The target is a protein from Alphaproteobacteria that contains the N-terminal domain of the co-chaperone DjlA, and the sequence used here may be only one domain of it.

Target sequence: MLDRLLKLLQGDPQTAAEEPHFSVAVLLVEAGLMQGDFTEDERAMTARLLSRRFALSPDEAAELITRAEVRARSTAQYFPFTNSLNNSMSIDDKIEVVEMLWRIAYVDGVLDPFEDQLIRQVGGLLHVPDRERMLARKRVLGS

Starting binder, a minibinder of 63 residues: SGFLKGVRFSNAEQSIILKLYKFYRAIEKAYERSADSGNSEIDRILRELKELFQEMLRVIQRQ

Predicted structure:
Amino acid sequence: MLDRLLKLLQGDPQTAAEEPHFSVAVLLVEAGLMQGDFTEDERAMTARLLSRRFALSPDEAAELITRAEVRARSTAQYFPFTNSLNNSMSIDDKIEVVEMLWRIAYVDGVLDPFEDQLIRQVGGLLHVPDRERMLARKRVLGS
Amino acid sequence: SGFLKGVRFSNAEQSIILKLYKFYRAIEKAYERSADSGNSEIDRILRELKELFQEMLRVIQRQ
Repeated sequence: MLDRLLKLLQGDPQTAAEEPHFSVAVLLVEAGLMQGDFTEDERAMTARLLSRRFALSPDEAAELITRAEVRARSTAQYFPFTNSLNNSMSIDDKIEVVEMLWRIAYVDGVLDPFEDQLIRQVGGLLHVPDRERMLARKRVLGS
Repeated sequence: SGFLKGVRFSNAEQSIILKLYKFYRAIEKAYERSADSGNSEIDRILRELKELFQEMLRVIQRQ
């Protein structure tokens, strides 16, 4: 009971789980974890993408990623996070999120087929058309 | 063709498969760093797990 009151006064992490910043961070960390660990290169790319998209300081991005990593390791479901983004983002914003997922997947130059499947599944839940998902991939490979 | 011929996975099962794959990859990387790296029996088991996950992915992709 007292612990729940303290969480309320401090801004409960559960409330933060429905913010667009956190939902994007969880999805990016999910992509980074697909090969078994979240490497320093993947962490750095994730921080750069979040900082650029949401105007976060390095400390804010690092804290967000730490919280997102805890959540990503403890859940098997993408729907709460994609649902959050569907309620708060335009189609163009969601295409950008899919592009970010591709950037994480290719950070080490090699795509794991299960990363491809993750991005396909998340893209579908975000209602991003297959064509746009694949064009986003081409933009990543062409840059 | 494959030992999962005719199998279909629901969306929930697909998500669980992705989660299990992450655990398999984490175990594989921990093993590669361990003193037991190069153990022929463990190498075989990991290869069989890899083949299992590859077949599950092929099933998902056909759906």

The site combines nonpolar and aromatic target residues (Leu33, Met34, Tyr78, Pro113, Phe114 and Leu118) with acidic ones (Glu30, Asp37 and Asp112), along with Gln117, Gln121 and the stretch from Ala72 to Ala76. The starting binder lays its first helix across this surface, while its second helix meets the target around Phe114. All structures here are computed, and every statement about binding comes from a prediction of the interface rather than a measurement. Each round mutates the best design so far, called the baseline, and is compared with it.

Round one puts leucine in place of the binder's Lys22, and predicted affinity is lower. The lysine forms a salt bridge with target Glu30 and lies against Leu33 and Met34, whereas leucine keeps only Leu33. The binder's Lys19 takes over the bridge, yet the design still falls short, suggesting that a shorter, branched side chain covers this patch less well. Lys22 stays.

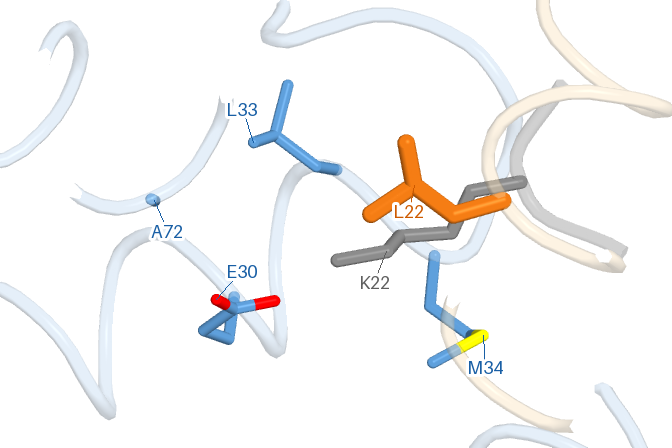
Leucine in place of Lys22 near target Glu30, Leu33 and Met34, with the old side chain gray, the new one orange and target residues blue. The close-ups each come from a single predicted structure, whose polar contacts are dashed; the text follows the consensus of the predictions, so the two can differ.

Round two combines threonine in place of Lys22, phenylalanine in place of Arg25, tryptophan in place of Phe53 and lysine in place of Leu57. It scores far below the baseline, and no reliable complex emerges. The mutations remove the partners of target Glu30 and Asp112 and put a charge where leucine lies against Pro113 and Phe114. Any of these could be costly, and the set is dropped.

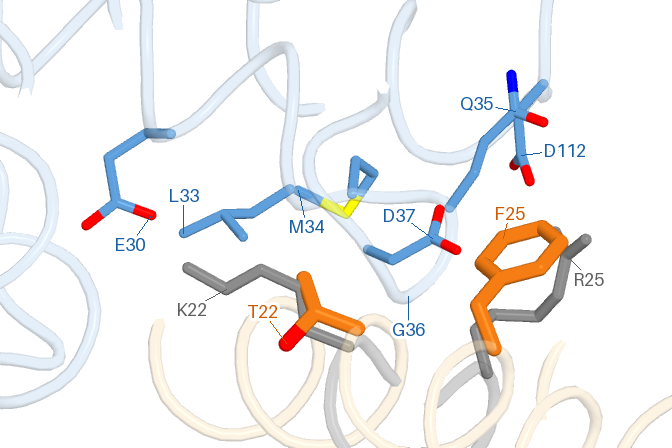
Phenylalanine in place of Arg25 and threonine in place of Lys22, overlaid on the earlier pose near target Glu30, Met34 and Asp112.

Aspartate in place of Lys19, in round three, is predicted to be severely damaging. The lysine hydrogen-bonds to the target backbone at Ala72, Arg73 and Thr75 and rests on Ala76. The variant cannot be placed with confidence, but a short carboxylate cannot donate hydrogen bonds to backbone carbonyls and may be repelled by nearby Glu30. The lysine is retained.

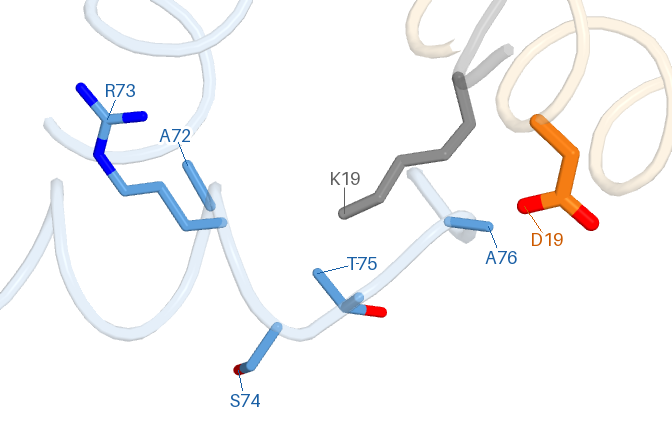
Aspartate in place of Lys19, overlaid on the earlier pose beside target Ala72 to Ala76.

Round four introduces arginine in place of Ser15, proline in place of Lys19, isoleucine in place of Arg33 and arginine in place of Ile60. A much weaker binder is expected, and the baseline stands. The original residues contact target Gln121, the Ala72 to Ala76 stretch, Asp37 and Gln117, respectively. Proline may well disrupt the first helix, though with no dependable pose and several mutations at once, the cause remains open.

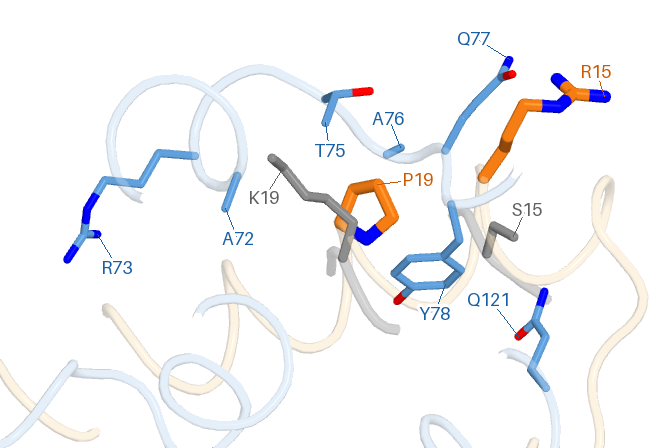
Proline in place of Lys19 and arginine in place of Ser15, overlaid on the earlier pose near target Arg73, Ala76 and Gln121.

In round five, the binder receives glutamine in place of Leu18, aspartate in place of Tyr21, asparagine in place of Arg25 and glutamate in place of Phe53. Predicted affinity is far lower, so none is kept. Leu18, Tyr21 and Phe53 all lie against target Phe114, and Tyr21 and Arg25 make polar bonds to Asp112. No trustworthy pose remains, plausibly because polar groups now face a hydrophobic surface and new acids approach an existing one.

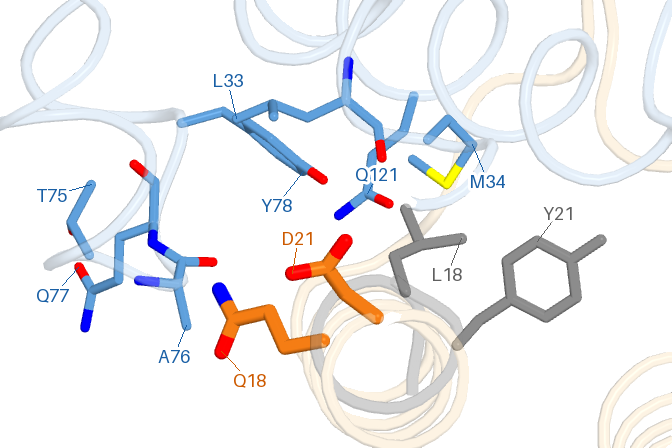
Glutamine in place of Leu18 and aspartate in place of Tyr21, overlaid on the earlier pose near target Leu33, Met34 and Tyr78.

Methionine in place of Gln14 is predicted to be tolerated in round six, without a gain. Both side chains merely graze target Gln117 and Gln121, so the extra hydrophobicity appears to have little to act on. Gln14 remains.

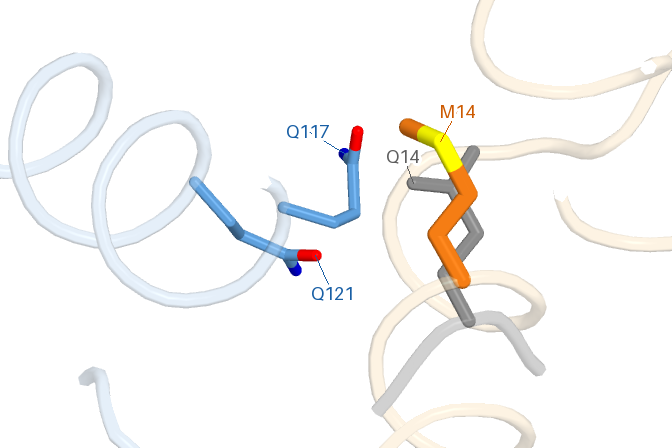
Methionine in place of Gln14, beside target Gln117 and Gln121.

Round seven tests isoleucine in place of Ser15, aspartate in place of Leu18, arginine in place of Lys19 and isoleucine in place of Arg25. Together they are expected to hurt badly and are discarded. Leu18 sits among target Tyr78, Phe114 and Leu118, where burying a charge should be expensive. The side-chain bonds to Gln121 and Asp112 are also given up, however, and the position of the variant is too uncertain to separate these effects.

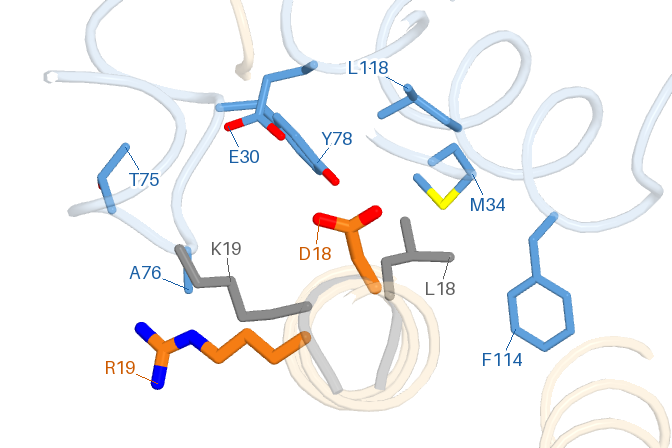
Arginine in place of Lys19 and aspartate in place of Leu18, overlaid on the earlier pose near target Glu30, Tyr78 and Phe114.

With phenylalanine in place of Leu18, round eight scores above the baseline. The ring keeps the leucine's contacts with target Tyr78, Phe114, Gln117 and Leu118 and also reaches Met34. The likely explanation is that this largely hydrophobic pocket has room that leucine leaves unfilled, and that its aromatic walls suit another ring. The Phe18 design becomes the baseline.

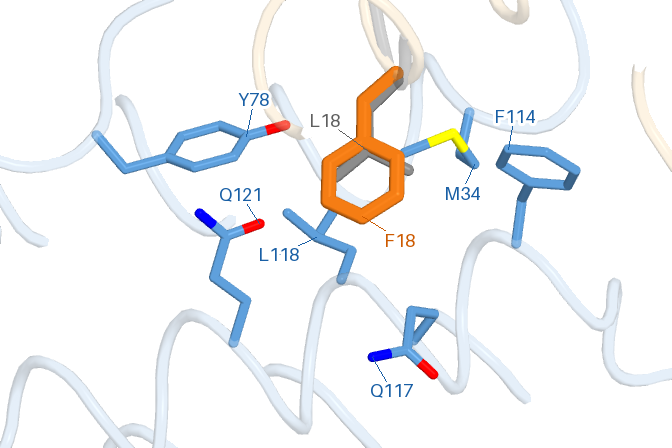
Phenylalanine in place of Leu18, with the old binder overlaid on the new pose, among target Met34, Tyr78, Phe114 and Leu118.

Round nine places histidine at the binder's Ser15, and predicted affinity is essentially unchanged. In the current baseline the serine rests on target Ala76, and histidine extends that contact to Gln77. Touching more of this polar edge brings no evident benefit, so serine stays.

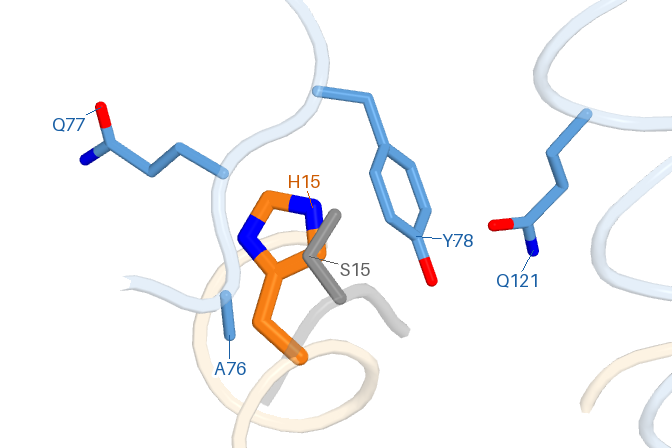
Histidine in place of Ser15, near target Ala76, Gln77 and Gln121.

Round ten brings together methionine in place of Ile17, leucine in place of Lys22, asparagine in place of Arg25 and tyrosine in place of Leu57. The combination is predicted to be highly damaging and is rejected, with no credible binding mode. Ile17 and Leu57 both adjoin target Phe114, while Lys22 and Arg25 pair with Glu30 and Asp112. Leucine at position 22 was already unfavorable alone, but the altered packing and the loss of Arg25 may add to the cost.

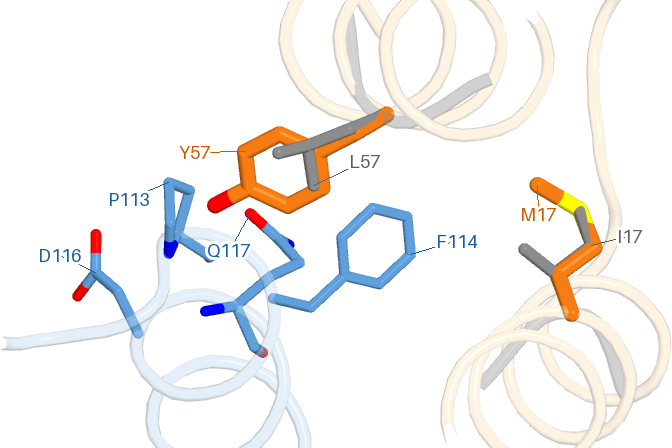
Tyrosine in place of Leu57 and methionine in place of Ile17, overlaid on the earlier pose near target Pro113, Phe114 and Gln117.

Proline in place of Arg25, the only mutation of round eleven, scores far below the baseline. The arginine lies along target Gln35 and forms a salt bridge with Asp112. Proline cannot make that bridge and also lacks the amide hydrogen that a helix needs, so the failure to find a convincing pose may reflect lost charge, a distorted backbone or both. Arg25 is kept.

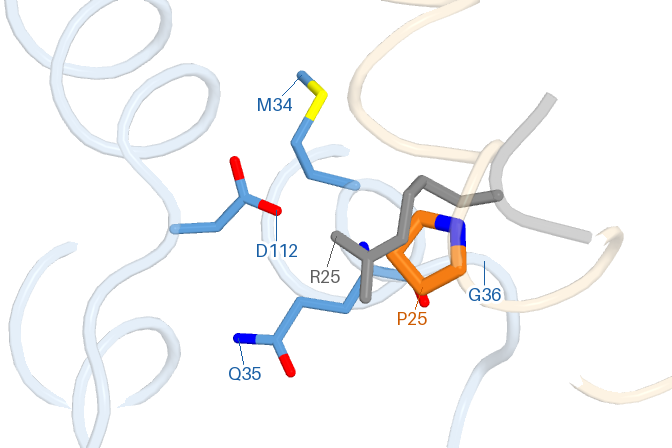
Proline in place of Arg25, overlaid on the earlier pose near target Gln35 and Asp112.

Round twelve introduces tyrosine in place of Lys19, arginine in place of Lys22, alanine in place of Val59 and methionine in place of Ile60. The result is expected to be a stronger binder. Tyr19 trades the lysine's hydrogen bond to the target's Arg73 backbone for packing against Leu8, Thr75 and Ala76. Arg22 gives up the salt bridge with Glu30 but retains Leu33 and Met34 and hydrogen-bonds to the backbone of Ala72. Met60 adds Phe114 to the Gln117 contact of isoleucine, while position 59 stays clear of the target.

Elsewhere, the binder's Asn11 gains a backbone hydrogen bond with Gln121, and Ser15 settles against Tyr78. No single mutation can be credited, but the result implies that neither a positive charge at position 19 nor the Glu30 bridge is indispensable. All four mutations enter the baseline.

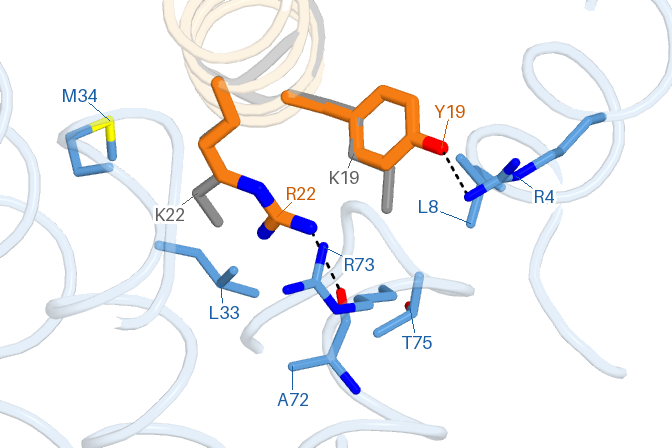
Arginine in place of Lys22 and tyrosine in place of Lys19, near target Leu8, Leu33, Ala72 and Thr75.

Predicted affinity is much lower in round thirteen, which puts glutamine in place of Leu57. The leucine of the second helix lies against target Pro113, Phe114 and Gln117. Glutamine keeps Phe114 and finds a hydrogen bond to Asp112, but loses Pro113 and Gln117, and the binder adopts a different pose. A nonpolar side chain here probably helps to seat the binder, a role the new hydrogen bond does not replace. Leu57 stays.

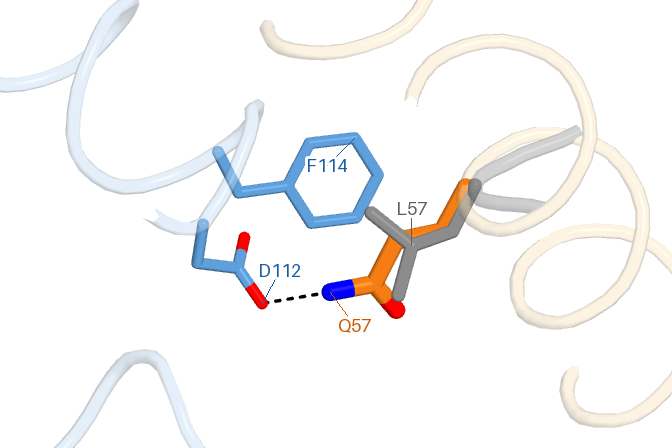
Glutamine in place of Leu57, with the old binder overlaid on the new pose, near target Asp112 and Phe114.

In round fourteen, glutamate in place of Phe23 is predicted to be advantageous. Neither residue makes a persistent contact with the target, and elsewhere the binder's Arg22 loses Met34 and its Met60 loses Gln117, so the contacts do not explain the gain. Glutamate may suit a solvent-facing helical position better than phenylalanine, but that is conjecture. Glu23 is carried forward.

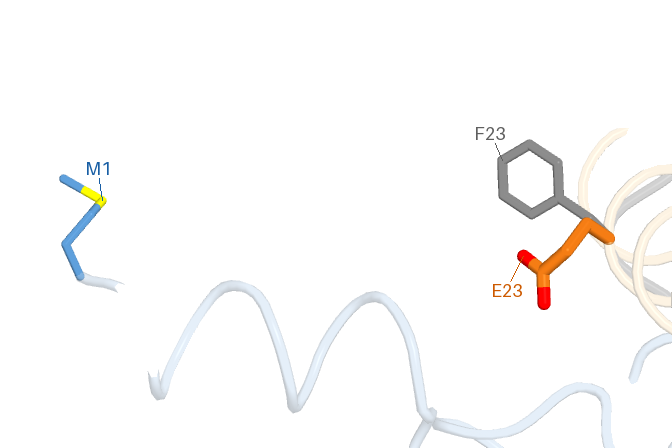
Glutamate in place of Phe23, with target Met1 drawn.

Round fifteen, with aspartate in place of Glu55, scores level with the baseline. This second-helix position has no lasting contact with the target in either form, and the charge is conserved. Glu55 is retained.

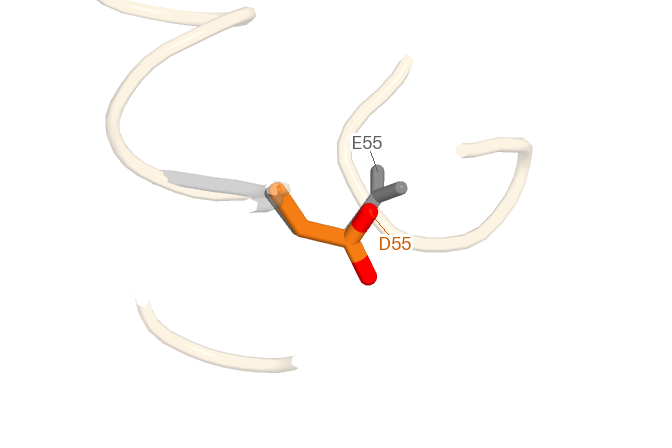
Aspartate in place of Glu55, with no target residue close enough to draw.

Alanine in place of Glu48 is expected neither to help nor to hurt in round sixteen. This position on the second helix also lies off the interface, where trading a charge for a small helix-favoring residue seems to matter little. The baseline is unchanged.

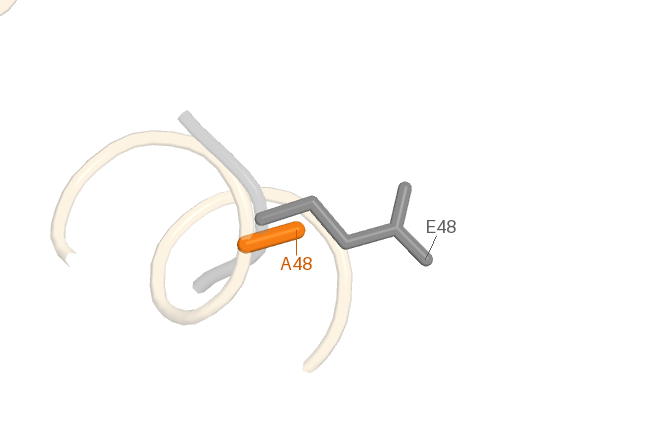
Alanine in place of Glu48, with no target residue within drawing range.

Round seventeen combines phenylalanine in place of Ile16, isoleucine in place of Arg22, threonine in place of Lys29 and glutamate in place of Gln63. The variant is expected to be a far weaker binder and is set aside. Ile22 touches target Leu33 and Met34 but cannot make the arginine's hydrogen bond to the Ala72 backbone. Thr29 loses the lysine's bond to the Gln35 backbone and only brushes Gly36, from which the binder's Ala26 also withdraws, and Glu63 loses a faint contact with Arg120.

There are new contacts too: Phe16 packs against target Leu9 and Ala76, the binder's Ala12 and Ser15 engage Gln77, and its Arg25 bonds to the Met34 backbone. These evidently fail to compensate. The loss of long hydrogen-bond donors at positions 22 and 29 is a plausible cause, though neither change is isolated here.

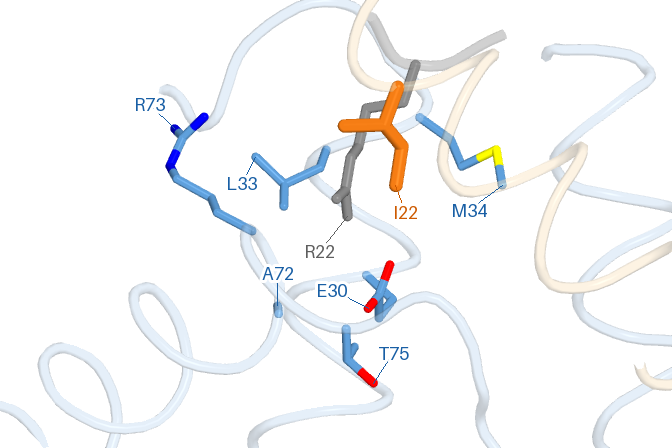
Isoleucine in place of Arg22, near target Leu33, Met34 and Ala72.

Round eighteen puts histidine in place of Tyr31, which is predicted to be tolerated but no improvement. Although it belongs to the first helix, this position does not engage the target with either ring. Tyr31 remains.

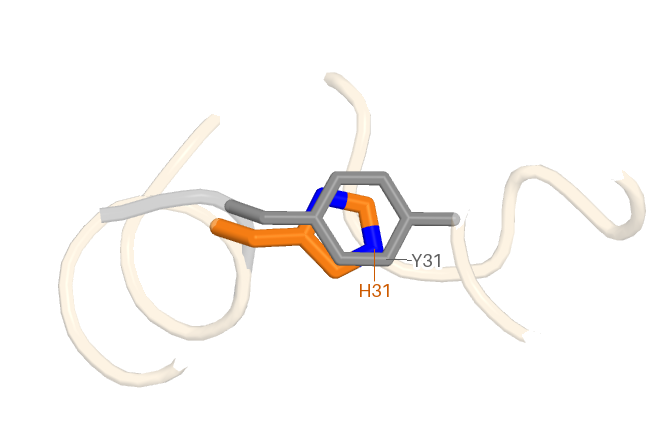
Histidine in place of Tyr31, with no target residue near enough to show.

The best design overall is therefore that of round fourteen, which carries Phe18, Tyr19, Arg22, Glu23, Ala59 and Met60. Its predicted affinity is far higher than that of the starting binder, and its interface is modelled with confidence.

Final binder sequence: SGFLKGVRFSNAEQSIIFYLYREYRAIEKAYERSADSGNSEIDRILRELKELFQEMLRAMQRQ

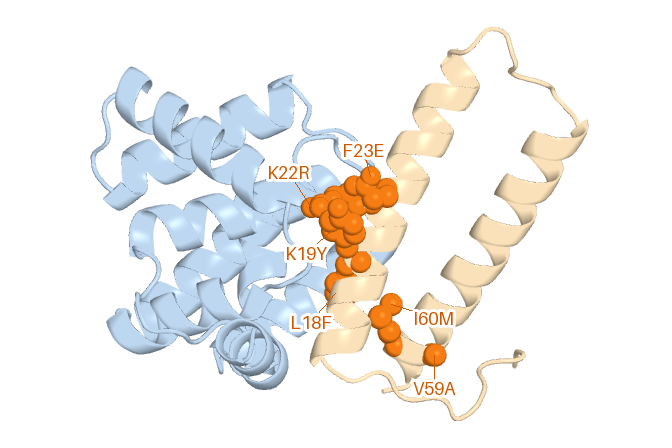
The whole final complex, with the target pale blue, the binder pale orange and the side chains that differ from the start as orange spheres.

For this target, the predictions favor a hydrophobic core bordered by long hydrogen-bond donors. Binder position 18 does best with phenylalanine, set among target Met34, Tyr78, Phe114 and Leu118. Tyr21, Phe53, Leu57 and Met60 surround Phe114, and the evidence for a nonpolar side chain among these is clearest at position 57. At the border, the favored design uses Tyr21 and Arg25 to bind Asp112, Arg22 and Lys29 to reach the backbone at Ala72 and Gln35, and Asn11 and Ser15 to bond with Gln121. Tyr19 covers Thr75 and Ala76, although it was adopted only as part of a group, as were Arg22 and Met60.

The predictions argue against polar or charged residues in the core, aspartate at position 19, shorter branched side chains at position 22 and proline within the first helix. Positions 14, 31, 48 and 55 appear indifferent to the mutations tried, while the preference for glutamate over phenylalanine at position 23 shows that a residue without steady target contacts can still influence predicted affinity.